Review of an antibody Fv designed against YqgF

The target was YqgF, a pre-16S rRNA-processing nuclease from Cyanophyceae. The site combined exposed helical surface, carrying acidic and polar side chains, with neighbouring loops that were largely nonpolar. All structures and binding outcomes described here were computed, and no affinity measurement stands behind them.

Target sequence: MLVGFDPGRDKCGIAVVTEDGTVQYRAVVVAEEAIATLEHLCQQFAPTLVVMGDQTTARQWQQTLENHLPIPVVLVDERYSSLEARERYWQLHPPRGLIQLIPQSLRRIPGPIDDIVALILLERWRSQP

Starting Fv: VH: QVQLVQSGGGVVQPGRSLKLSCLASGYTSNLYFMNWVKQRPGRGLEWIGRISLYTDKIHYNQDFKDRFTISRDKSKNTLYLQMNSLRPEDTAVYYCARGFSSRLDDWGQGTLVTVSS VL: DIQMTQSPSTLSASVGDRVTITCKASENVLSYVSWYQQKPGKAPKLLIYGASKLATGVPSRFSGSGSGTDFTLTISSLQPDDFATYYCGQGYGSLYTFGQGTKVEVK

Here is the predicted structure of the unmutated complex.
Amino acid sequence: MLVGFDPGRDKCGIAVVTEDGTVQYRAVVVAEEAIATLEHLCQQFAPTLVVMGDQTTARQWQQTLENHLPIPVVLVDERYSSLEARERYWQLHPPRGLIQLIPQSLRRIPGPIDDIVALILLERWRSQP
Amino acid sequence: QVQLVQSGGGVVQPGRSLKLSCLASGYTSNLYFMNWVKQRPGRGLEWIGRISLYTDKIHYNQDFKDRFTISRDKSKNTLYLQMNSLRPEDTAVYYCARGFSSRLDDWGQGTLVTVSS
Amino acid sequence: DIQMTQSPSTLSASVGDRVTITCKASENVLSYVSWYQQKPGKAPKLLIYGASKLATGVPSRFSGSGSGTDFTLTISSLQPDDFATYYCGQGYGSLYTFGQGTKVEVK
């Protein structure tokens, strides 16, 4: 099991996948609940690694997670991960009705996608040689 | 369910050393922290430190870091507390506990250490 | 270091009483507070984690509340098995600290 973590000021994205990439859990949580959620997921799914993006503000979160979790935290390149997550949203939630007529780049996503960003970071990590 | 069985206590003279053991049995996983906690007679609980069973990273309470060392043996599922230069104020029950940084879920039965001349 | 201050230090109560124990942190610890029960000669036992979540096998008469700096453990109807010492503990950051304890005694 692997954990993807997309930190934010107000909300954090979390995903748990198997070693072969099967999604077991994904959620967007309030930032104050992120560590308690991750500790619960460690007990529930026994993950061996947390994967995060490598933006400068992520270093503070990396240190926090390393202090609270018994498993290592690694960073991956997160450039364009939000754009890729927007594209992925429509693959996971195919549009219906009149929304199908709107070009994908112009469609409004109805909520946060931080959990999808977490999935994309996990895919990037698994794809490294 | 995990069971934590402690050993290695006893009566020792000041300045001597002791090594406490905590054996994990039953359902065990290396995806936890293991902790040591001190309780002086008639006093509250005092956290000594913890080790990740996965990464072997150790965090210490600075009050103990100079004389106490946490280690473990993966092959035996055993946690250790090496206590050096023992003083009378080290007389206490010592607990091992398994959990996470914000919660200590499973506790050993405790080991009494008495430091007196 | 984050200090945890419990109140009261000792509490006399009868079976059936509602018992309230408080714990105050010197800094914001979010919800990273746990409560433990300890009987004489026994190891502590986890009751509450995440400020309000019951540990497995803990009776529902135990409850926890609070966030930030002020936390409460409540026993809704005290039972004979509940006469013990109670500790709060916080795990914010890399250090863990306990409150000094609250002894619940027979009145």

Residues are numbered sequentially along each chain, not by an antibody scheme, and binder residues are marked heavy or light. In the starting model, CDR-H1 and CDR-H2 covered the target loops around Ala46 and Pro70. CDR-H3 reached target Glu39, Gln43 and His68, while the light chain touched target Glu32, Ile35 and His68. Each design was made from the best design so far and compared with it.

Design 1. The first substitutions were heavy Y32E and heavy S102G. Heavy Tyr32 had grazed target Gln43 and Pro70, and heavy Ser102 had hydrogen-bonded to target Glu39. Were the binder to take on both, the predicted result would be a large loss of binding, so the starting design stayed. No reliable pose emerged. Removing an aromatic ring from CDR-H1 or making CDR-H3 more flexible could have been responsible, but the two effects could not be separated.

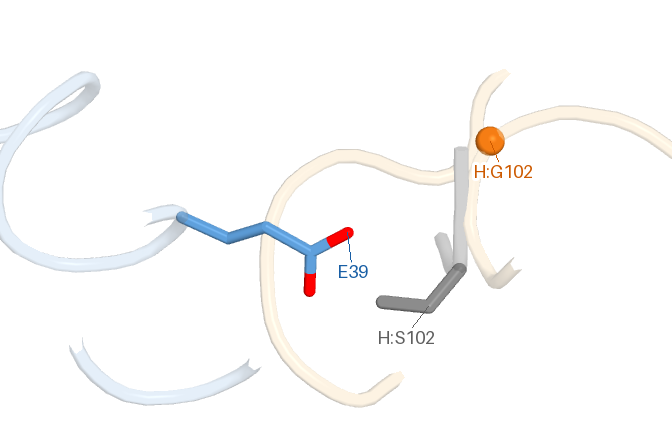
Heavy S102G beside target Glu39, with the old side chain in gray, the new in orange and the target in blue. In every panel, a dashed line is a polar contact in that particular model; a bond that most other predictions lack is treated as absent in the text.

Design 2. Heavy Y54L replaced a CDR-H2 tyrosine that had rested against target Thr48, Ile71 and Pro72. The substitution sharply reduced predicted affinity and was dropped. The binder could no longer be placed with confidence. Since leucine is also hydrophobic, this loop surface probably needed the breadth and flat shape of an aromatic ring.

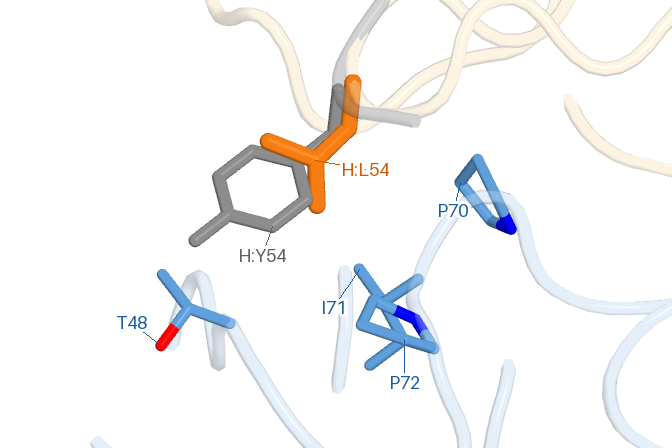
Heavy Y54L with target Thr48, Pro70, Ile71 and Pro72.

Design 3. Heavy R103Q removed the charge from a CDR-H3 residue that had hydrogen-bonded to target Gln43. With this substitution, the Fv was predicted to bind more tightly, and it became the best design so far. The glutamine made no lasting target contact, and heavy Ser102 lost its bond to target Glu39. Elsewhere, heavy Leu31 and Tyr54 gained packing against target Pro70, and heavy Lys57 formed a salt bridge with target Glu66. The benefit therefore seemed indirect, perhaps a better seating of the heavy chain on the loop.

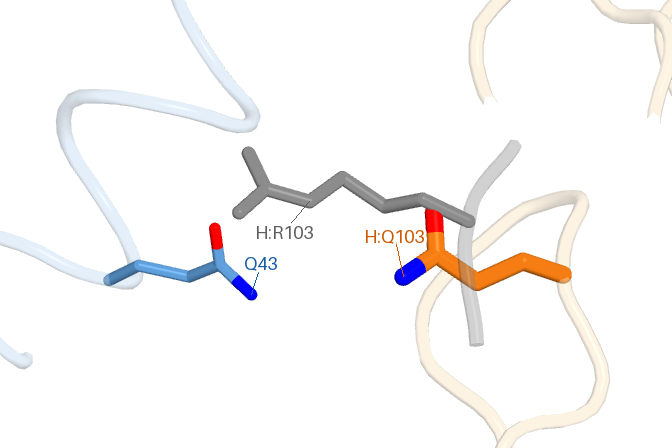
Heavy R103Q with target Gln43.

Design 4. Heavy S52Q was paired with light S94D. Heavy Ser52 had sat against target Pro70 and hydrogen-bonded to its backbone, while light Ser94 had only brushed target Asn67. Set against the best design so far, the variant was a far weaker predicted binder and was discarded. It gave no dependable pose. Glutamine may have been too long for the serine's close backbone contact, although the new aspartate could also have contributed.

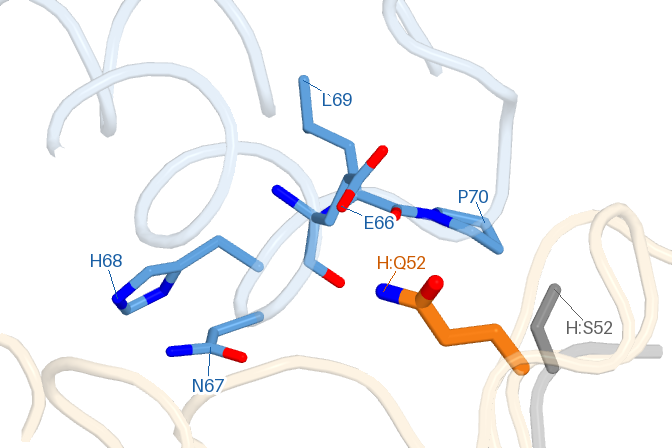
Heavy S52Q, overlaid on the earlier pose, with target Glu66 through Pro70.

Design 5. This design combined heavy Y54S and heavy S101H. Heavy Tyr54 had covered target Thr48 and Pro70 through Pro72, and heavy Ser101 had nestled against target Glu39 and His68, hydrogen-bonding to both. Adopting the pair would, by prediction, bring a large loss of binding, and neither was kept. No trustworthy complex was obtained. Loss of the ring was a plausible cause, given design 2, and histidine may also have crowded the space that serine had filled.

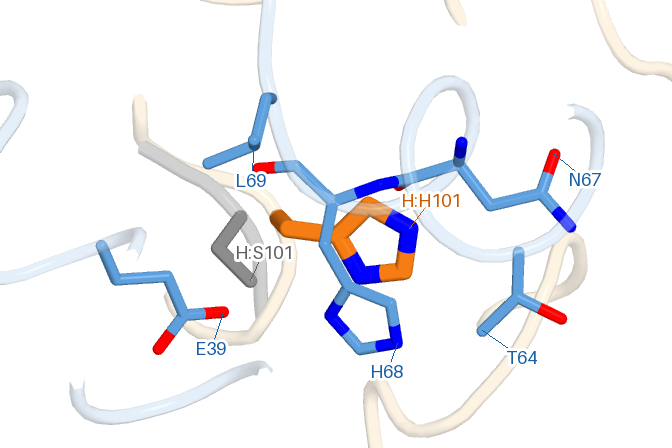
Heavy S101H, overlaid on the earlier pose, with target Glu39, His68 and their neighbours.

Design 6. Heavy F33Y and heavy T55M each enlarged a contact residue. Heavy Phe33 had lain across target His68, Leu69 and Pro70, and heavy Thr55 against target Ile71 and Pro72. The substitutions greatly reduced computed affinity and were set aside. With the pose uncertain, any explanation was tentative: the added hydroxyl may have been buried without a partner, or methionine may have been too long to fit beside the loop.

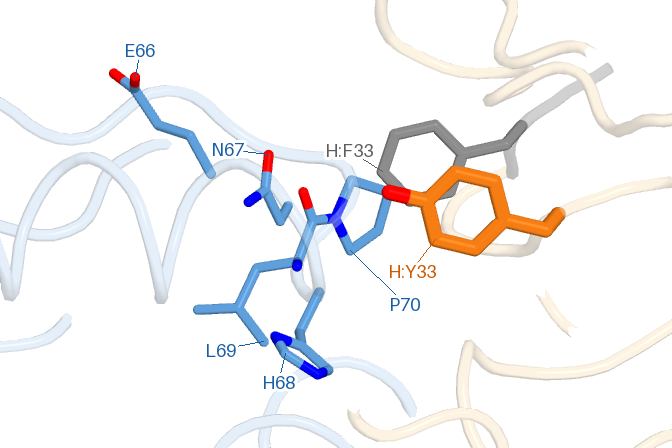
Heavy F33Y with target Glu66 through Pro70.

Design 7. Heavy L31F came with light L30K. Heavy Leu31 had contacted target Ala46 and Pro70, whereas light Leu30 had scarcely reached target Glu32. With these changes, the Fv was expected to bind much more loosely, and the best design so far stood. No convincing pose showed whether the lysine could pair with target Glu32. Phenylalanine may have been too bulky between the target loops, but it was not tested alone.

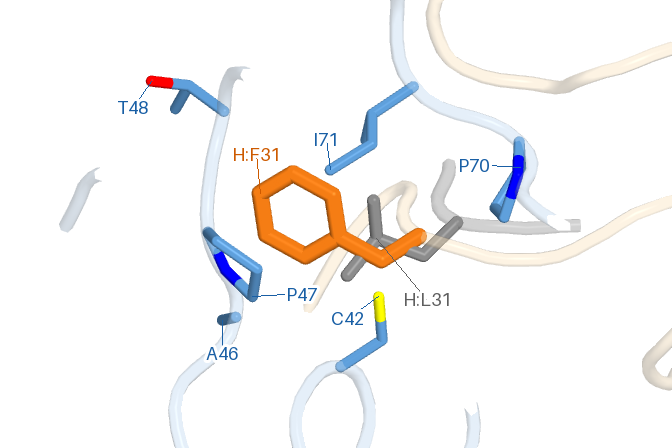
Heavy L31F with target Cys42, Ala46 through Thr48, Pro70 and Ile71.

Design 8. Heavy S101T added a methyl group to the serine that had bonded to target Glu39 and His68, and light L30Q replaced the leucine at the fringe of target Glu32. Against the best design so far, this variant was modelled as a much weaker binder and was not retained. Threonine kept both hydrogen bonds, and glutamine remained peripheral. However, heavy Thr101 and light Tyr32 lacked the earlier packing against target Glu39, and heavy Leu31 and Tyr54 lost theirs against target Pro70. The extra branch may have shifted the binder, though the light substitution could not be excluded.

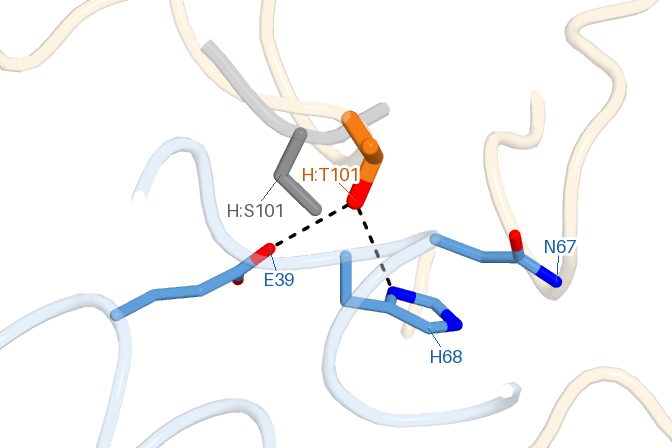
Heavy S101T with target Glu39, Asn67 and His68.

Design 9. Heavy Y54F was combined with light G91E. Heavy Tyr54 had leaned on target Thr48 and Pro70 through Pro72, and light Gly91 had made glancing contact with target His68. Were the binder to carry both, a large loss of binding would be expected, so the pair was rejected. Phenylalanine kept the ring's contacts except target Pro70, and light Glu91 bonded through its backbone to target His68. Meanwhile, heavy Ser101 lost its bond to that histidine, heavy Leu31 left target Pro70, and light Tyr32 left target Glu39. A larger, acidic residue may have disturbed the polar contacts around the histidine, but neither substitution was isolated.

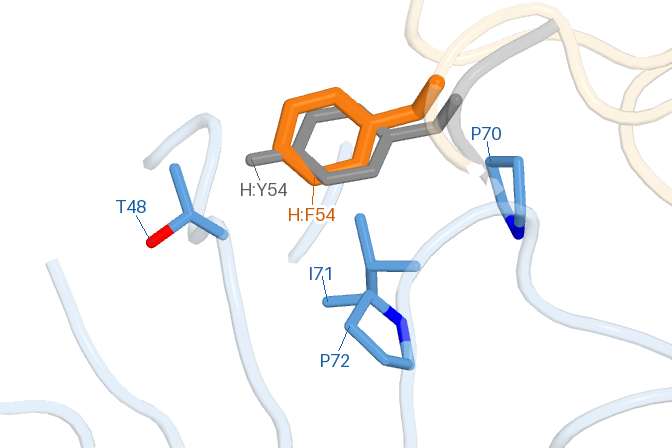
Heavy Y54F with target Thr48 and Pro70 through Pro72.

Design 10. Heavy Y54F was tried again, now with light G93N. The tyrosine had the same loop contacts as before, and light Gly93 had lightly touched target Asn67. The substitutions enhanced predicted affinity, and both were carried forward alongside heavy R103Q. Heavy Phe54 lay against target Thr48, Ile71 and Pro72, while light Asn93 reached target Thr64 with packing and a hydrogen bond. The tyrosine hydroxyl thus appeared dispensable. The contrast with design 9 arose from the light chain, although it did not show whether phenylalanine itself helped or was merely tolerated.

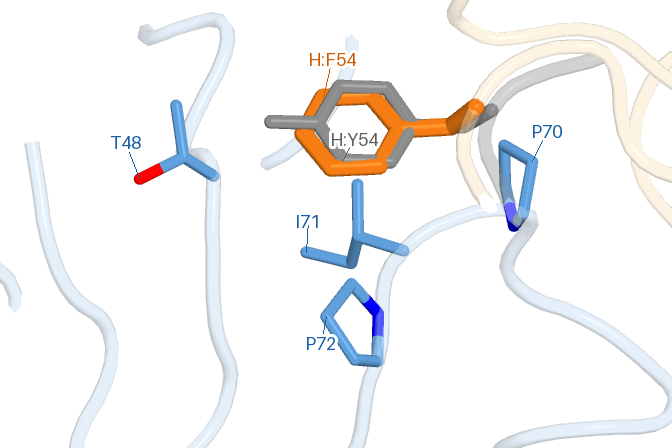
Heavy Y54F beside target Thr48, Pro70, Ile71 and Pro72.

Design 11. Heavy T55G removed a side chain that had touched target Ile71 and Pro72. On this binder, the change gave far looser predicted binding and was dropped. Glycine held no stable contact, heavy Ser52 lost its bond to the target Pro70 backbone, heavy Phe54 left target Thr48, and heavy Arg50 lost packing against target Asn67. New contacts from heavy Leu31 to target Cys42, and from heavy Lys57 to the backbone of target Glu66 and Leu69, did not compensate. Threonine probably both supplied packing and helped hold CDR-H2 in shape.

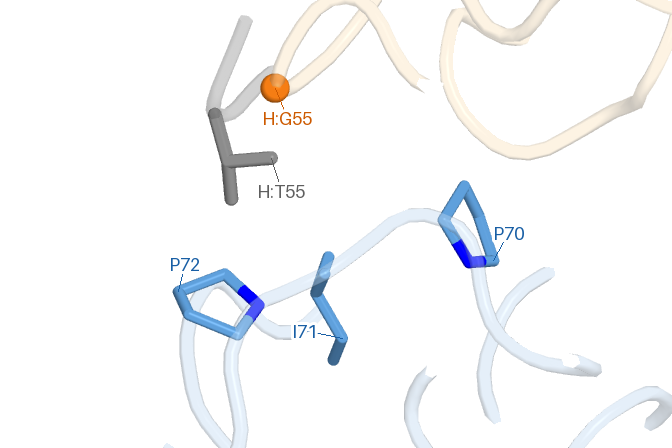
Heavy T55G with target Pro70, Ile71 and Pro72.

Design 12. Heavy S101T was paired with light N93T. Heavy Ser101 had bridged target Glu39 and His68, and light Asn93 had bonded to target Thr64. Compared with the best design so far, the variant was a far weaker predicted binder and went no further. Heavy Thr101 held target His68 but lost Glu39, which bonded to heavy Ser102 instead, and light Thr93 found no steady partner. Heavy Leu31 again lost target Pro70. Together with design 8, this suggested that heavy position 101 disfavoured branching, though both designs carried a second change.

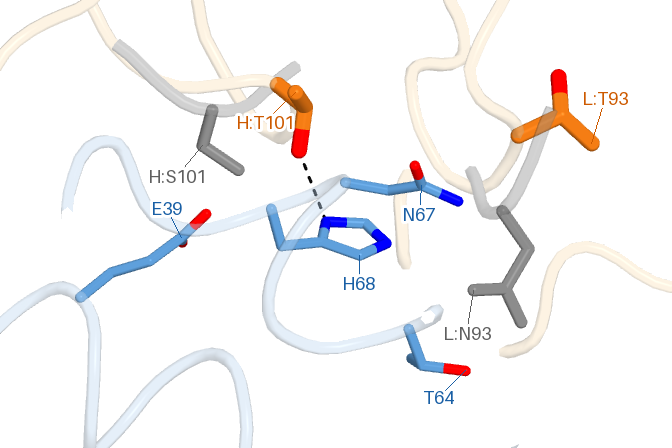
Heavy S101T and light N93T with target Glu39, Thr64, Asn67 and His68.

Design 13. Heavy L31V and light Y32R were introduced together. Heavy Leu31 had rested on target Ala46 and Pro70, and light Tyr32 by this stage lay against target His68. Taking on both brought a predicted improvement in binding, and this became the best design so far. Valine fitted against target Cys42, Ala46, Pro47 and Ile71. Arginine lay along target Ile35 and formed a salt bridge with Glu39, which also gained hydrogen bonds from heavy Ser102 and the heavy Ser101 backbone. The salt bridge from heavy Lys57 to target Glu66 was lost. Compact nonpolar packing and charge pairing were both plausible contributors, in unknown shares.

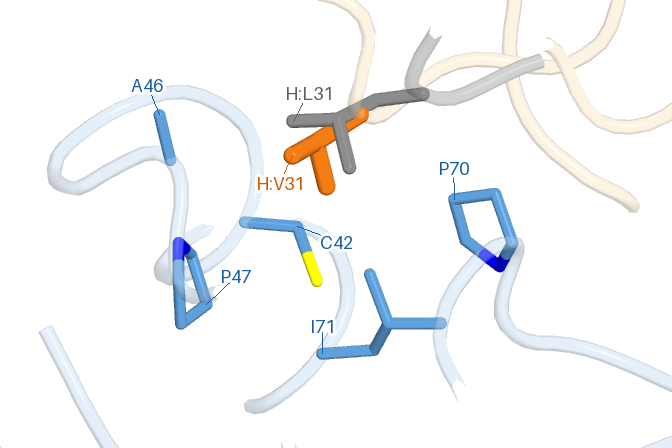
Heavy L31V with target Cys42, Ala46, Pro47, Pro70 and Ile71.

Design 14. Light L30Y and light L95Q replaced two leucines, the first just within reach of target Glu32 and the second without a consistent target contact. The substitutions were about neutral for predicted affinity and were not adopted. Tyrosine packed against target Glu32, while glutamine stayed unengaged. Heavy Ser101 gained a bond to the target His68 backbone, and heavy Phe100 lost packing against target Glu39. These changes may have offset one another, or contact at the rim may have counted for little.

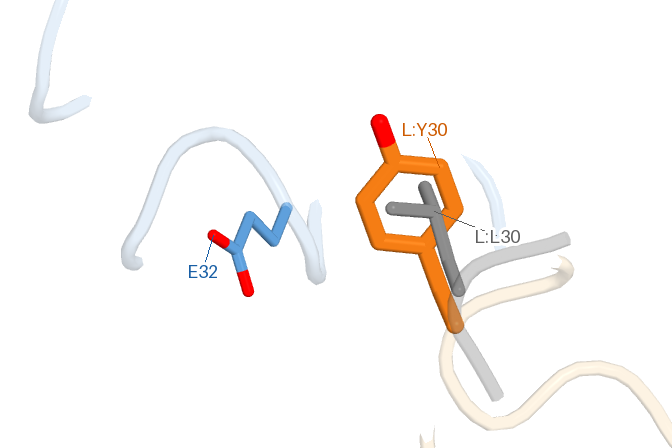
Light L30Y with target Glu32.

Design 15. Heavy F33K and heavy S101R introduced two positive charges. Heavy Phe33 had spanned target His68 through Pro70, and heavy Ser101 had bonded to target Glu39 while touching His68. With this pair, the Fv was predicted to bind far more loosely, and both were discarded. No credible pose was found. Lysine probably replaced the ring's packing poorly, and arginine may have been too large despite the nearby glutamate.

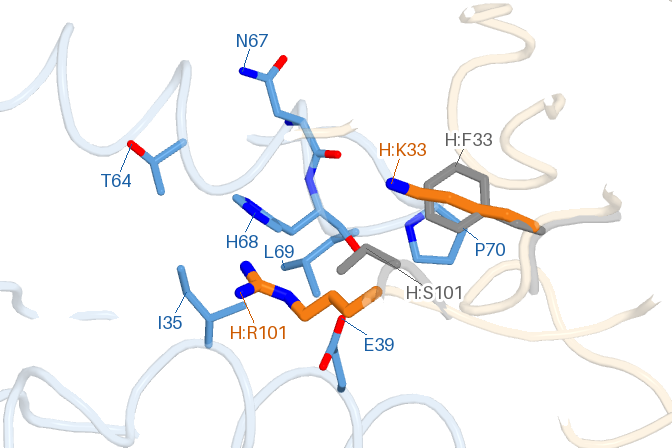
Heavy S101R and heavy F33K, overlaid on the earlier pose, with target residues including Glu39, His68 and Pro70.

The best design overall was design 13, carrying heavy L31V, Y54F and R103Q with light Y32R and G93N. It was predicted to bind far better than the starting Fv, and its interface was modelled with confidence.

Final Fv: VH: QVQLVQSGGGVVQPGRSLKLSCLASGYTSNVYFMNWVKQRPGRGLEWIGRISLFTDKIHYNQDFKDRFTISRDKSKNTLYLQMNSLRPEDTAVYYCARGFSSQLDDWGQGTLVTVSS VL: DIQMTQSPSTLSASVGDRVTITCKASENVLSRVSWYQQKPGKAPKLLIYGASKLATGVPSRFSGSGSGTDFTLTISSLQPDDFATYYCGQGYNSLYTFGQGTKVEVK

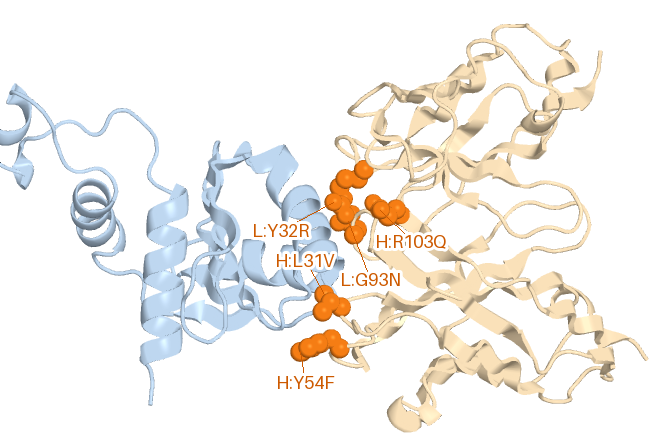
The whole final complex, with the target in pale blue, the binder in pale orange and side chains that differ from the start as orange spheres.

On the target loops, the predictions favoured closely fitted, mostly nonpolar side chains: a compact valine at heavy 31, phenylalanine at heavy 33 and an aromatic ring at heavy 54. Heavy Thr55 supported that packing, and the small heavy Ser52 bonded to the target Pro70 backbone. The evidence was clearest at heavy 54 and 55, where single substitutions were tested.

On the helices, the predictions favoured surrounding target Glu39 with small hydrogen-bond donors at heavy 101 and 102 and a positive charge at light 32. Heavy Phe100 covered target Glu39, Cys42 and Gln43, and heavy Arg50 bonded to the target Asn67 backbone, though neither was varied. Glutamine was preferred to arginine at heavy 103. Light Asn93 arrived in a favourable pair, but its bond to target Thr64 was not among the final model's main contacts.

The changes to avoid, by prediction, were leucine in place of the ring at heavy 54 and glycine at heavy 55. Larger side chains at heavy 31, 52 and 101, replacements for heavy Phe33 and glutamate at light 91 also looked unfavourable, with less certainty because each came with another substitution.